A helical minibinder against a YlbF family regulator

An asparagine stood out at this site, a polar side chain on a helix otherwise rich in leucine and isoleucine. It belonged to the target, a YlbF family regulator from a Clostridiales bacterium. Every structure and every effect on binding here came from prediction, so they are plausible estimates and not measurements.

The target sequence: MAKQRDEFQYAKELGKALASSEELKRLRNAQAELELDKEAAKLYKEQKTGIVPADEETIKGSPVVAELVSAEEGFKGLLKTINGIIGFYVTGEEKIEIGDSGYSGCSGCGMSP

The starting binder, 63 residues long: SKTIREAYRDLSRAFDKLFEAFVESVLAGLTVRETPRKVDKAMEDLAEALAELLEVVERERSQ

This is the structural model for those sequences.
Amino acid sequence: MAKQRDEFQYAKELGKALASSEELKRLRNAQAELELDKEAAKLYKEQKTGIVPADEETIKGSPVVAELVSAEEGFKGLLKTINGIIGFYVTGEEKIEIGDSGYSGCSGCGMSP
Amino acid sequence: SKTIREAYRDLSRAFDKLFEAFVESVLAGLTVRETPRKVDKAMEDLAEALAELLEVVERERSQ
């Protein structure tokens, strides 16, 4: 992967930030607990394969699965936040602040698609 | 012919794939102990998508 060093360096620093994040640490800890609990592990697998619905009642049947799902959602949220920040900088330098027409009439809304 | 919007969409997909790779790593840890490759691959794809996005941004700025 001998591309431009600056772009690769940014991607490397992103990877390090993710690896040291609280969200990933929480996910890894929850994974370790899941691996020690065979009933939780079975439930998690059934949830992910669609055999069992991923609803609150099913997840509530296992505190270990509930913690893992919560940690997964936290990590996914972190990824979405980072991607949104990147999108803001690469498109919003001119376009997110573009509400230069009808969009600016919804200043409290902040919505784009 | 890749635009900023298309490159950003590719980056967003790479984030989704990275998350999926971590979930698959959890599943594999329950029955198979060999899934770091999928996370590594997803990280590499993310890095590539980010680099391409930055290259497209640079190209459009120089127009």

The binder had two helices joined by a loop. On the first, Y8 and S12 hydrogen-bonded to that asparagine, target N83, while F15, F19 and F22 lay against the target further along. The second helix reached from the target's G15 back to its Q4. Each trial made swaps in the binder and was compared with the baseline, the best design up to that point.

The first trial, S12L+L53S, underperformed badly in silico. S12 had hydrogen-bonded to target N83, and L53 had rested against target V90. Leucine's side chain cannot make that bond, and serine offers little nonpolar surface. Either loss could have mattered, but the variant had no reliable placement on the target to inspect.

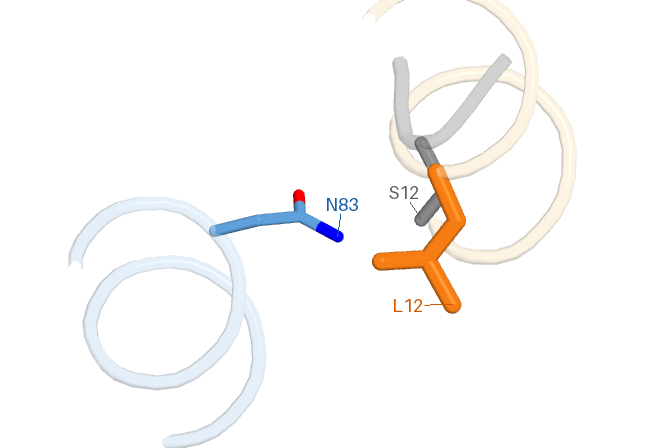
S12L beside target N83, with the variant laid onto the earlier pose; in the close-ups the old side chain is gray, the new one orange and the target's residues blue. Only one of the repeated predictions is pictured each time, with dashes for its possible hydrogen bonds; the description keeps to bonds found in a majority of the models.

A51L+L53M was predicted to impair binding severely. A51 had only grazed target E7, and L53 again gave up its place at target V90, this time to a longer, more flexible chain. No convincing complex emerged. Two failures involving position 53 suggested that leucine suited it, though neither isolated that swap.

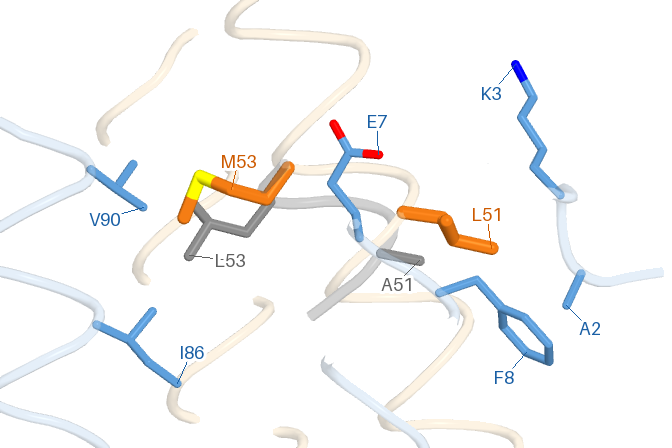
A51L+L53M near target E7, F8, I86 and V90.

With S12D+F15S, the design fell far below the baseline in silico. F15 had covered the target's L79, I82, N83 and I86, a patch much too broad for serine, and aspartate put a charge where S12 had met N83. The pose became uncertain, plausibly because the ring was gone, and the starting design remained the baseline.

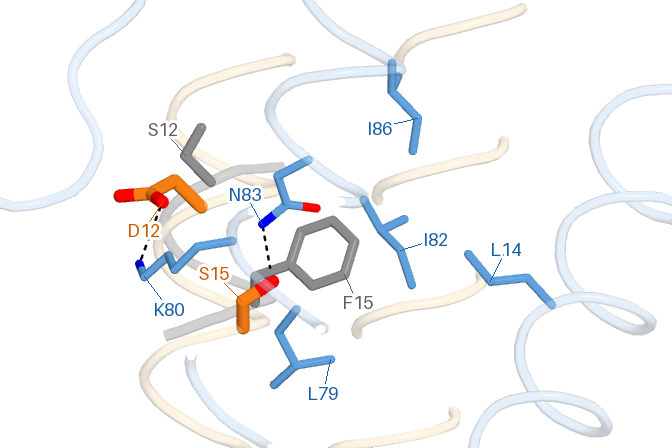
S12D+F15S among target L79, I82, N83 and I86.

L27V+E58R outperformed the baseline in silico. Binder L27 had touched the target's Y44, K45 and K48, whereas the shorter valine kept only K48. E58 had made no lasting contact, and arginine brushed target Q4 and E7, perhaps a better charge match for that glutamate. The loop contacts also shifted: binder L30 lost target L34, E35 and A41, while binder T31 and V32 reached target E35 and Q31, respectively, and F22 gained a backbone hydrogen bond to Q31. Both swaps were carried forward, their shares of the gain unknown.

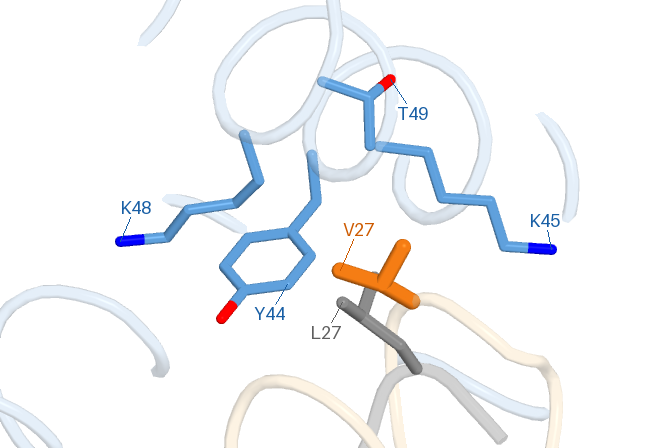
L27V beside target Y44, K45 and K48.

Next came R13N+A51M, which was predicted to improve binding. Position 13 had no steady contact before or after. At 51, alanine had hardly reached target E7, but methionine lay across the target's E7, F8 and A11, and the binder also picked up contacts with target R28. Added nonpolar coverage seemed the likelier cause, although leucine at 51 had been part of a failed pair. This design became the baseline.

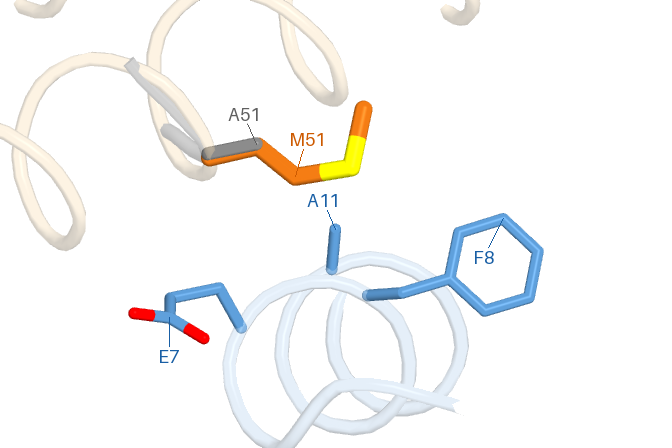
A51M against target E7, F8 and A11.

S12Y+L18M underperformed by a wide margin in silico. A bulky ring replaced the small serine bonded to target N83, and methionine replaced the binder leucine lying on target L79. Crowding near the asparagine was one possibility, but without a trustworthy pose the two swaps could not be told apart.

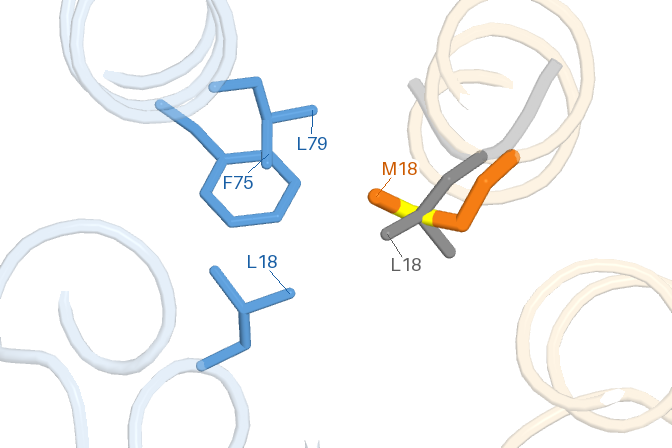
L18M near target L18, F75 and L79, with the variant laid onto the earlier pose.

For M43I+L50F, the prediction was a large improvement in binding. M43 had been touching target L18, and isoleucine spread over the target's G15, L18 and A19. Glycine and alanine leave room on a helix surface, which a branched side chain may fill well. At 50, phenylalanine kept leucine's contacts with target A11, L14 and I86 and added Y10, an aromatic partner. Elsewhere, binder L18 gained target F75, and binder F22 moved from target L24, R28 and F75 to Q31 and L68. Fuller hydrophobic packing probably explained the gain, and the two swaps entered the baseline together.

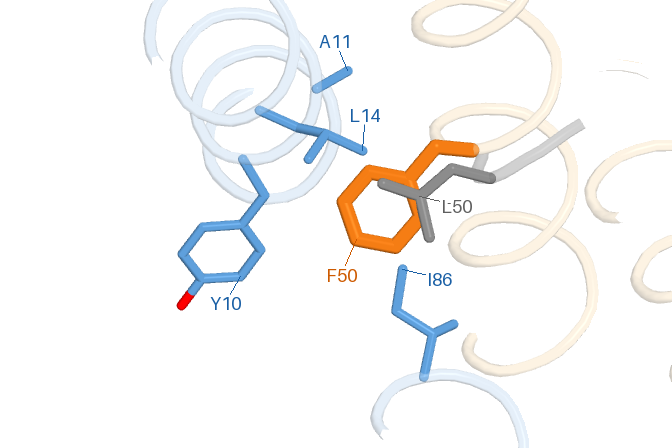
L50F among target Y10, A11, L14 and I86.

F19D+R58E was predicted to weaken binding sharply, and gave no dependable pose. F19 had lain along the target's E72 and K76, whose side chains have nonpolar stems that a ring can cover. Aspartate removed that cover and brought a negative charge toward E72. Meanwhile R58 had by now formed a salt bridge with target E7, which glutamate could not keep.

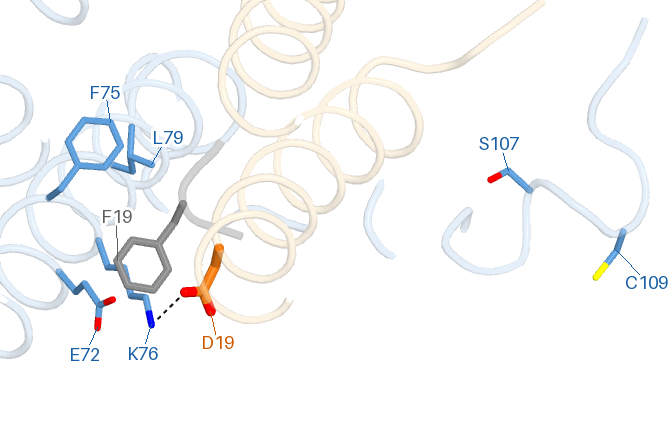
F19D near target E72, F75, K76 and L79.

Swapping the same positions as F19Y+R58S left predicted binding about the same, and the baseline stood. Tyrosine kept the contacts with target E72 and K76, while serine lost the salt bridge and scarcely touched target E7. That bridge therefore looked dispensable, which pointed to position 19 as the likelier source of the previous failure.

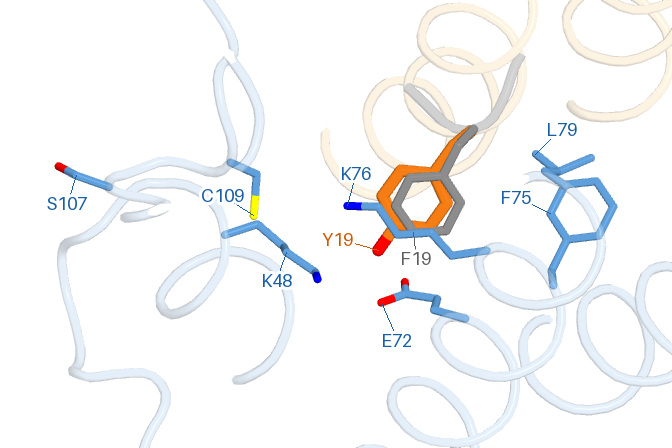
F19Y beside target E72 and K76.

L18F+E55K did far worse than the baseline in silico. Binder L18 had fitted against the target's F75 and L79, whereas E55 had only skimmed target Q4 and E7. No credible pose was found. A ring may have been too bulky at 18, though methionine had also been in a failed pair there, so leucine's shape might have mattered as much as its size.

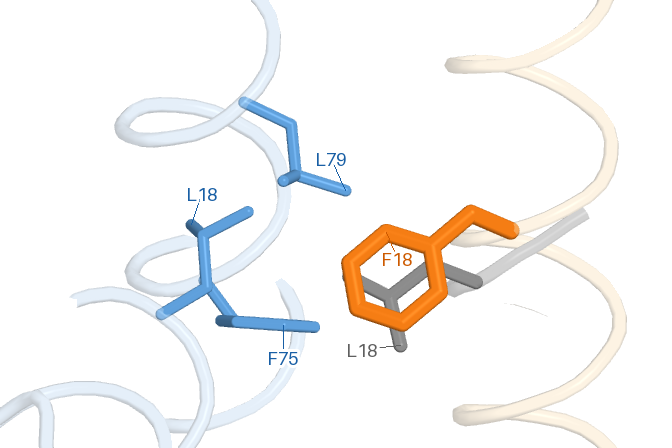
L18F near target L18, F75 and L79.

P36Y+M51W made no clear difference in silico. Proline had touched target R28, and tyrosine packed on the target's L24 and R28 and hydrogen-bonded to their backbone. Tryptophan retained methionine's contacts with target F8 and A11 and reached E7. However, binder D40 lost its salt bridge to R28, and binder T31 its backbone bond to target Q31. Gains and losses may have cancelled, and neither swap was kept.

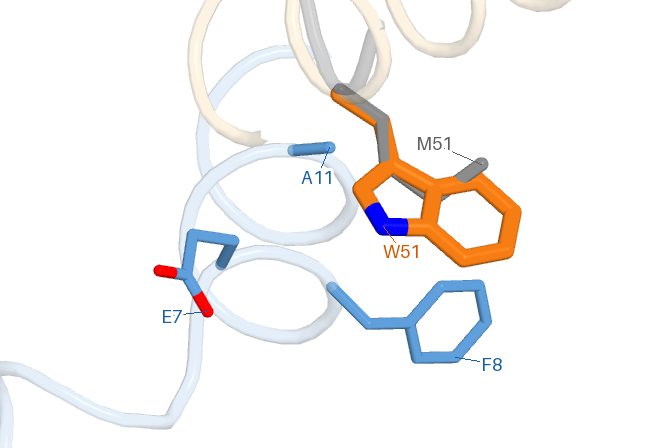
M51W against target E7, F8 and A11.

I4E+P36R likewise performed on a par with the baseline in silico. I4 had sat on target V90, while glutamate only brushed target T91. Arginine at 36 still packed on target R28, despite bringing two positive charges together. Both changes looked unfavorable, and the contacts did not explain why they were tolerated.

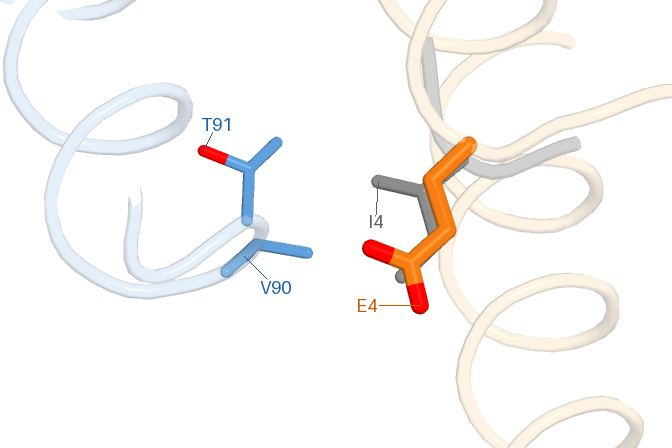
I4E near target V90 and T91.

A steep drop in predicted binding followed Y8N+I43L. Binder Y8 had hydrogen-bonded to the side chain and backbone of target N83 and covered N83, I86 and G87. Asparagine can form hydrogen bonds but lacks that reach and flat surface. Leucine at 43 changed the branching against target G15, L18 and A19. With the pose unresolved, the lost ring was the more obvious suspect.

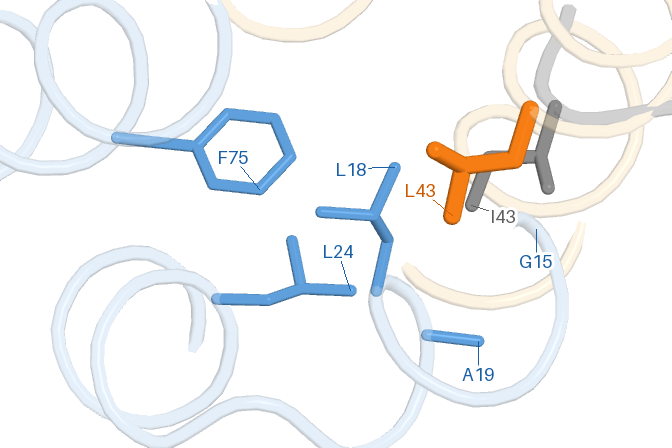
I43L near target G15, L18 and A19.

V27H+T35Q also underperformed heavily in silico. V27 had lain against the target's K45 and K48, and T35 had packed on and hydrogen-bonded to target Q31. Both are compact, branched residues, and their longer, more polar replacements may not have fitted on either side of the loop. No reliable complex was available to check this.

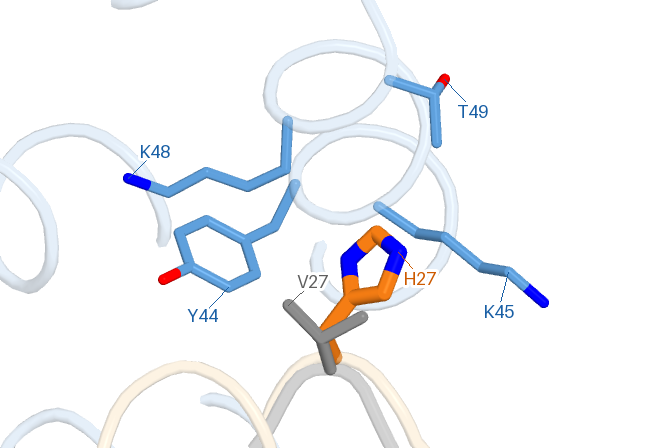
V27H near target Y44, K45 and K48.

R5M+F22G was predicted to impair binding. Methionine reached target T91, where arginine had made no stable contact. Glycine, however, gave up the packing of F22 on the target's L27, Q31 and L68, leaving a backbone hydrogen bond to Q31, and binder L30 lost its own bond to that glutamine. Removing the ring, along with glycine's tendency to loosen a helix, probably outweighed the new contact.

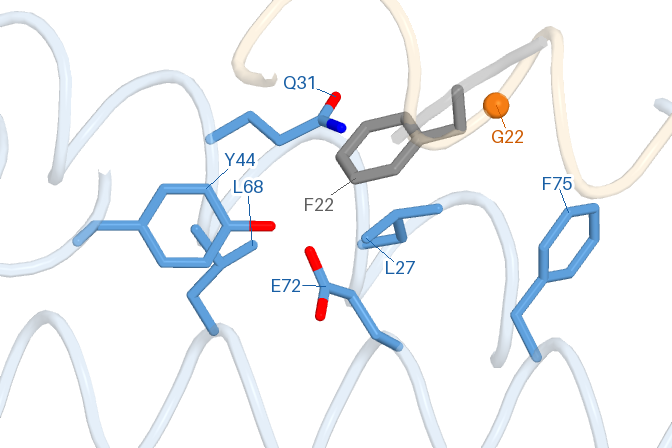
F22G among target L27, Q31 and L68.

Y8F+F50Y matched the baseline in silico, more or less, and was not adopted. Phenylalanine at binder position 8 lost the hydrogen bonds to target N83 but still covered N83, I86 and G87. Tyrosine at 50 kept the target's Y10, A11, L14 and I86. At both positions, the ring apparently mattered more than whether it carried a hydroxyl.

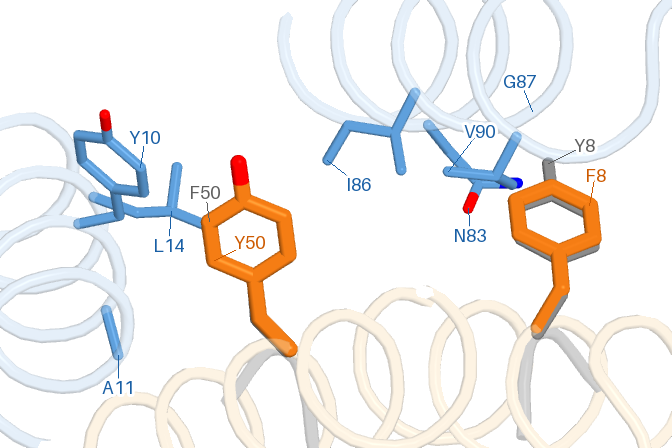
Y8F+F50Y with target Y10, A11, L14, N83, I86 and G87.

After V32I+A47M, predicted binding was essentially unchanged. In the loop, isoleucine traded valine's packing on target Q31 for E35, keeping the contact with target A32 and the backbone bond to E35. Methionine at 47 extended from target A11 to K12 and G15. The extra reach brought no evident benefit, so the baseline stayed.

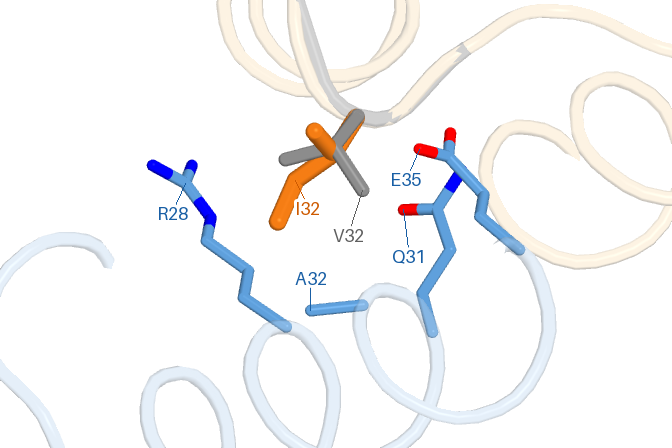
V32I beside target Q31, A32 and E35.

V32P+F50L was predicted to impair binding greatly. Proline, which has no backbone NH and restricts a loop's shape, touched target E35 but lost valine's backbone bond to it and the packing on target Q31 and A32. Binder L30 also lost its bond to Q31. Leucine at 50 kept target A11, L14 and I86 but let go of Y10. The result fitted a benefit from the ring, though the disturbed loop could equally have been responsible.

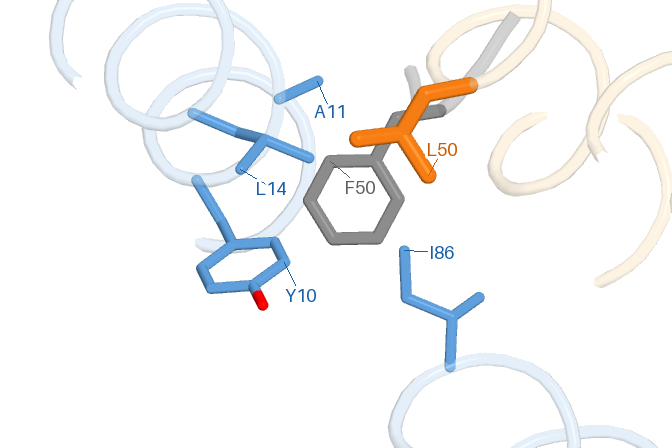
F50L among target Y10, A11, L14 and I86.

S12T+R58D neither outperformed nor underperformed appreciably in silico. Threonine preserved serine's hydrogen bond to target N83. Aspartate replaced the salt bridge to target E7 with a nearby like charge, at no apparent cost. This again suggested that charge at 58 counted for little, and that the earlier gain from L27V+E58R may have owed more to the valine.

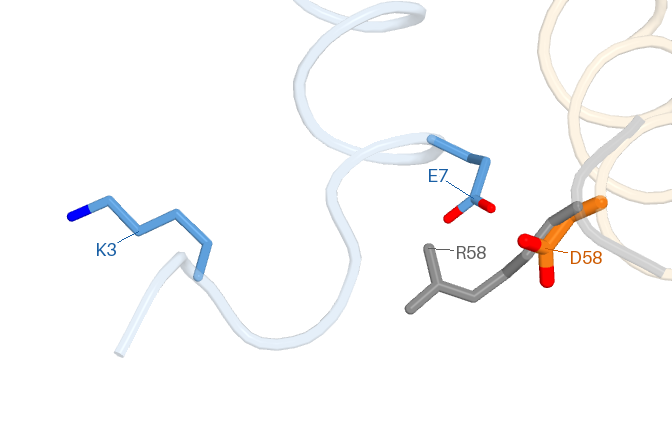
R58D near target K3 and E7.

The best design overall was the baseline established by M43I+L50F, which also carried L27V, E58R, R13N and A51M. It far outperformed the starting binder in silico, and its interface was predicted with confidence.

Its sequence: SKTIREAYRDLSNAFDKLFEAFVESVVAGLTVRETPRKVDKAIEDLAEAFMELLEVVRRERSQ

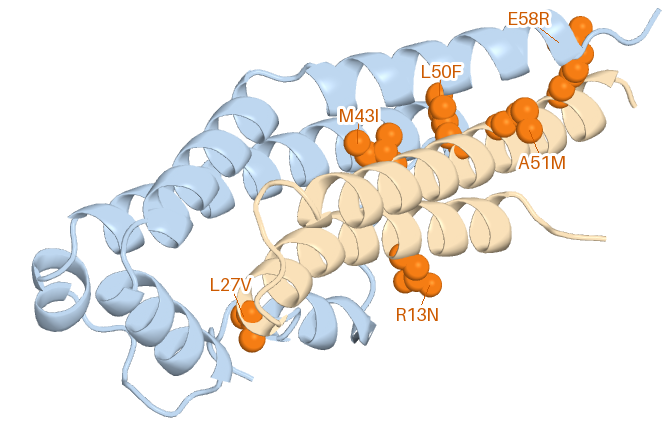
The whole final complex, with the target pale blue, the binder pale orange and the side chains that differ from the start as orange spheres.

What the predictions favored for this target was broad nonpolar coverage from both binder helices, though paired swaps made each preference an inference. On the first helix, that meant aromatic rings at 8 and 15 around target N83 and I86, at 19 along target E72 and K76, and at 22 against target L27, Q31 and L68. It also meant a small hydroxyl residue at 12 for target N83, leucine at 18 for target F75 and L79, and a compact valine at 27 beside target K45 and K48.

On the second helix, the predictions favored isoleucine at 43 over target G15, L18 and A19, an aromatic ring at 50 between target Y10, L14 and I86, methionine or tryptophan at 51 on target F8 and A11, and leucine at 53 on target V90. Between the helices, they favored a loop able to offer backbone hydrogen bonds to target Q31 and E35, supported by threonine at 35.

The changes to avoid, by the same predictions, were replacing the interface rings with small or polar residues, putting bulk or charge at 12, departing from leucine at 18 or 53, enlarging 27 and 35 with polar side chains, and placing proline at 32. Binder positions 4, 36, 47 and 58 were more forgiving, and neither the salt bridge to target E7 nor the tyrosine hydroxyl at target N83 appeared necessary for predicted binding.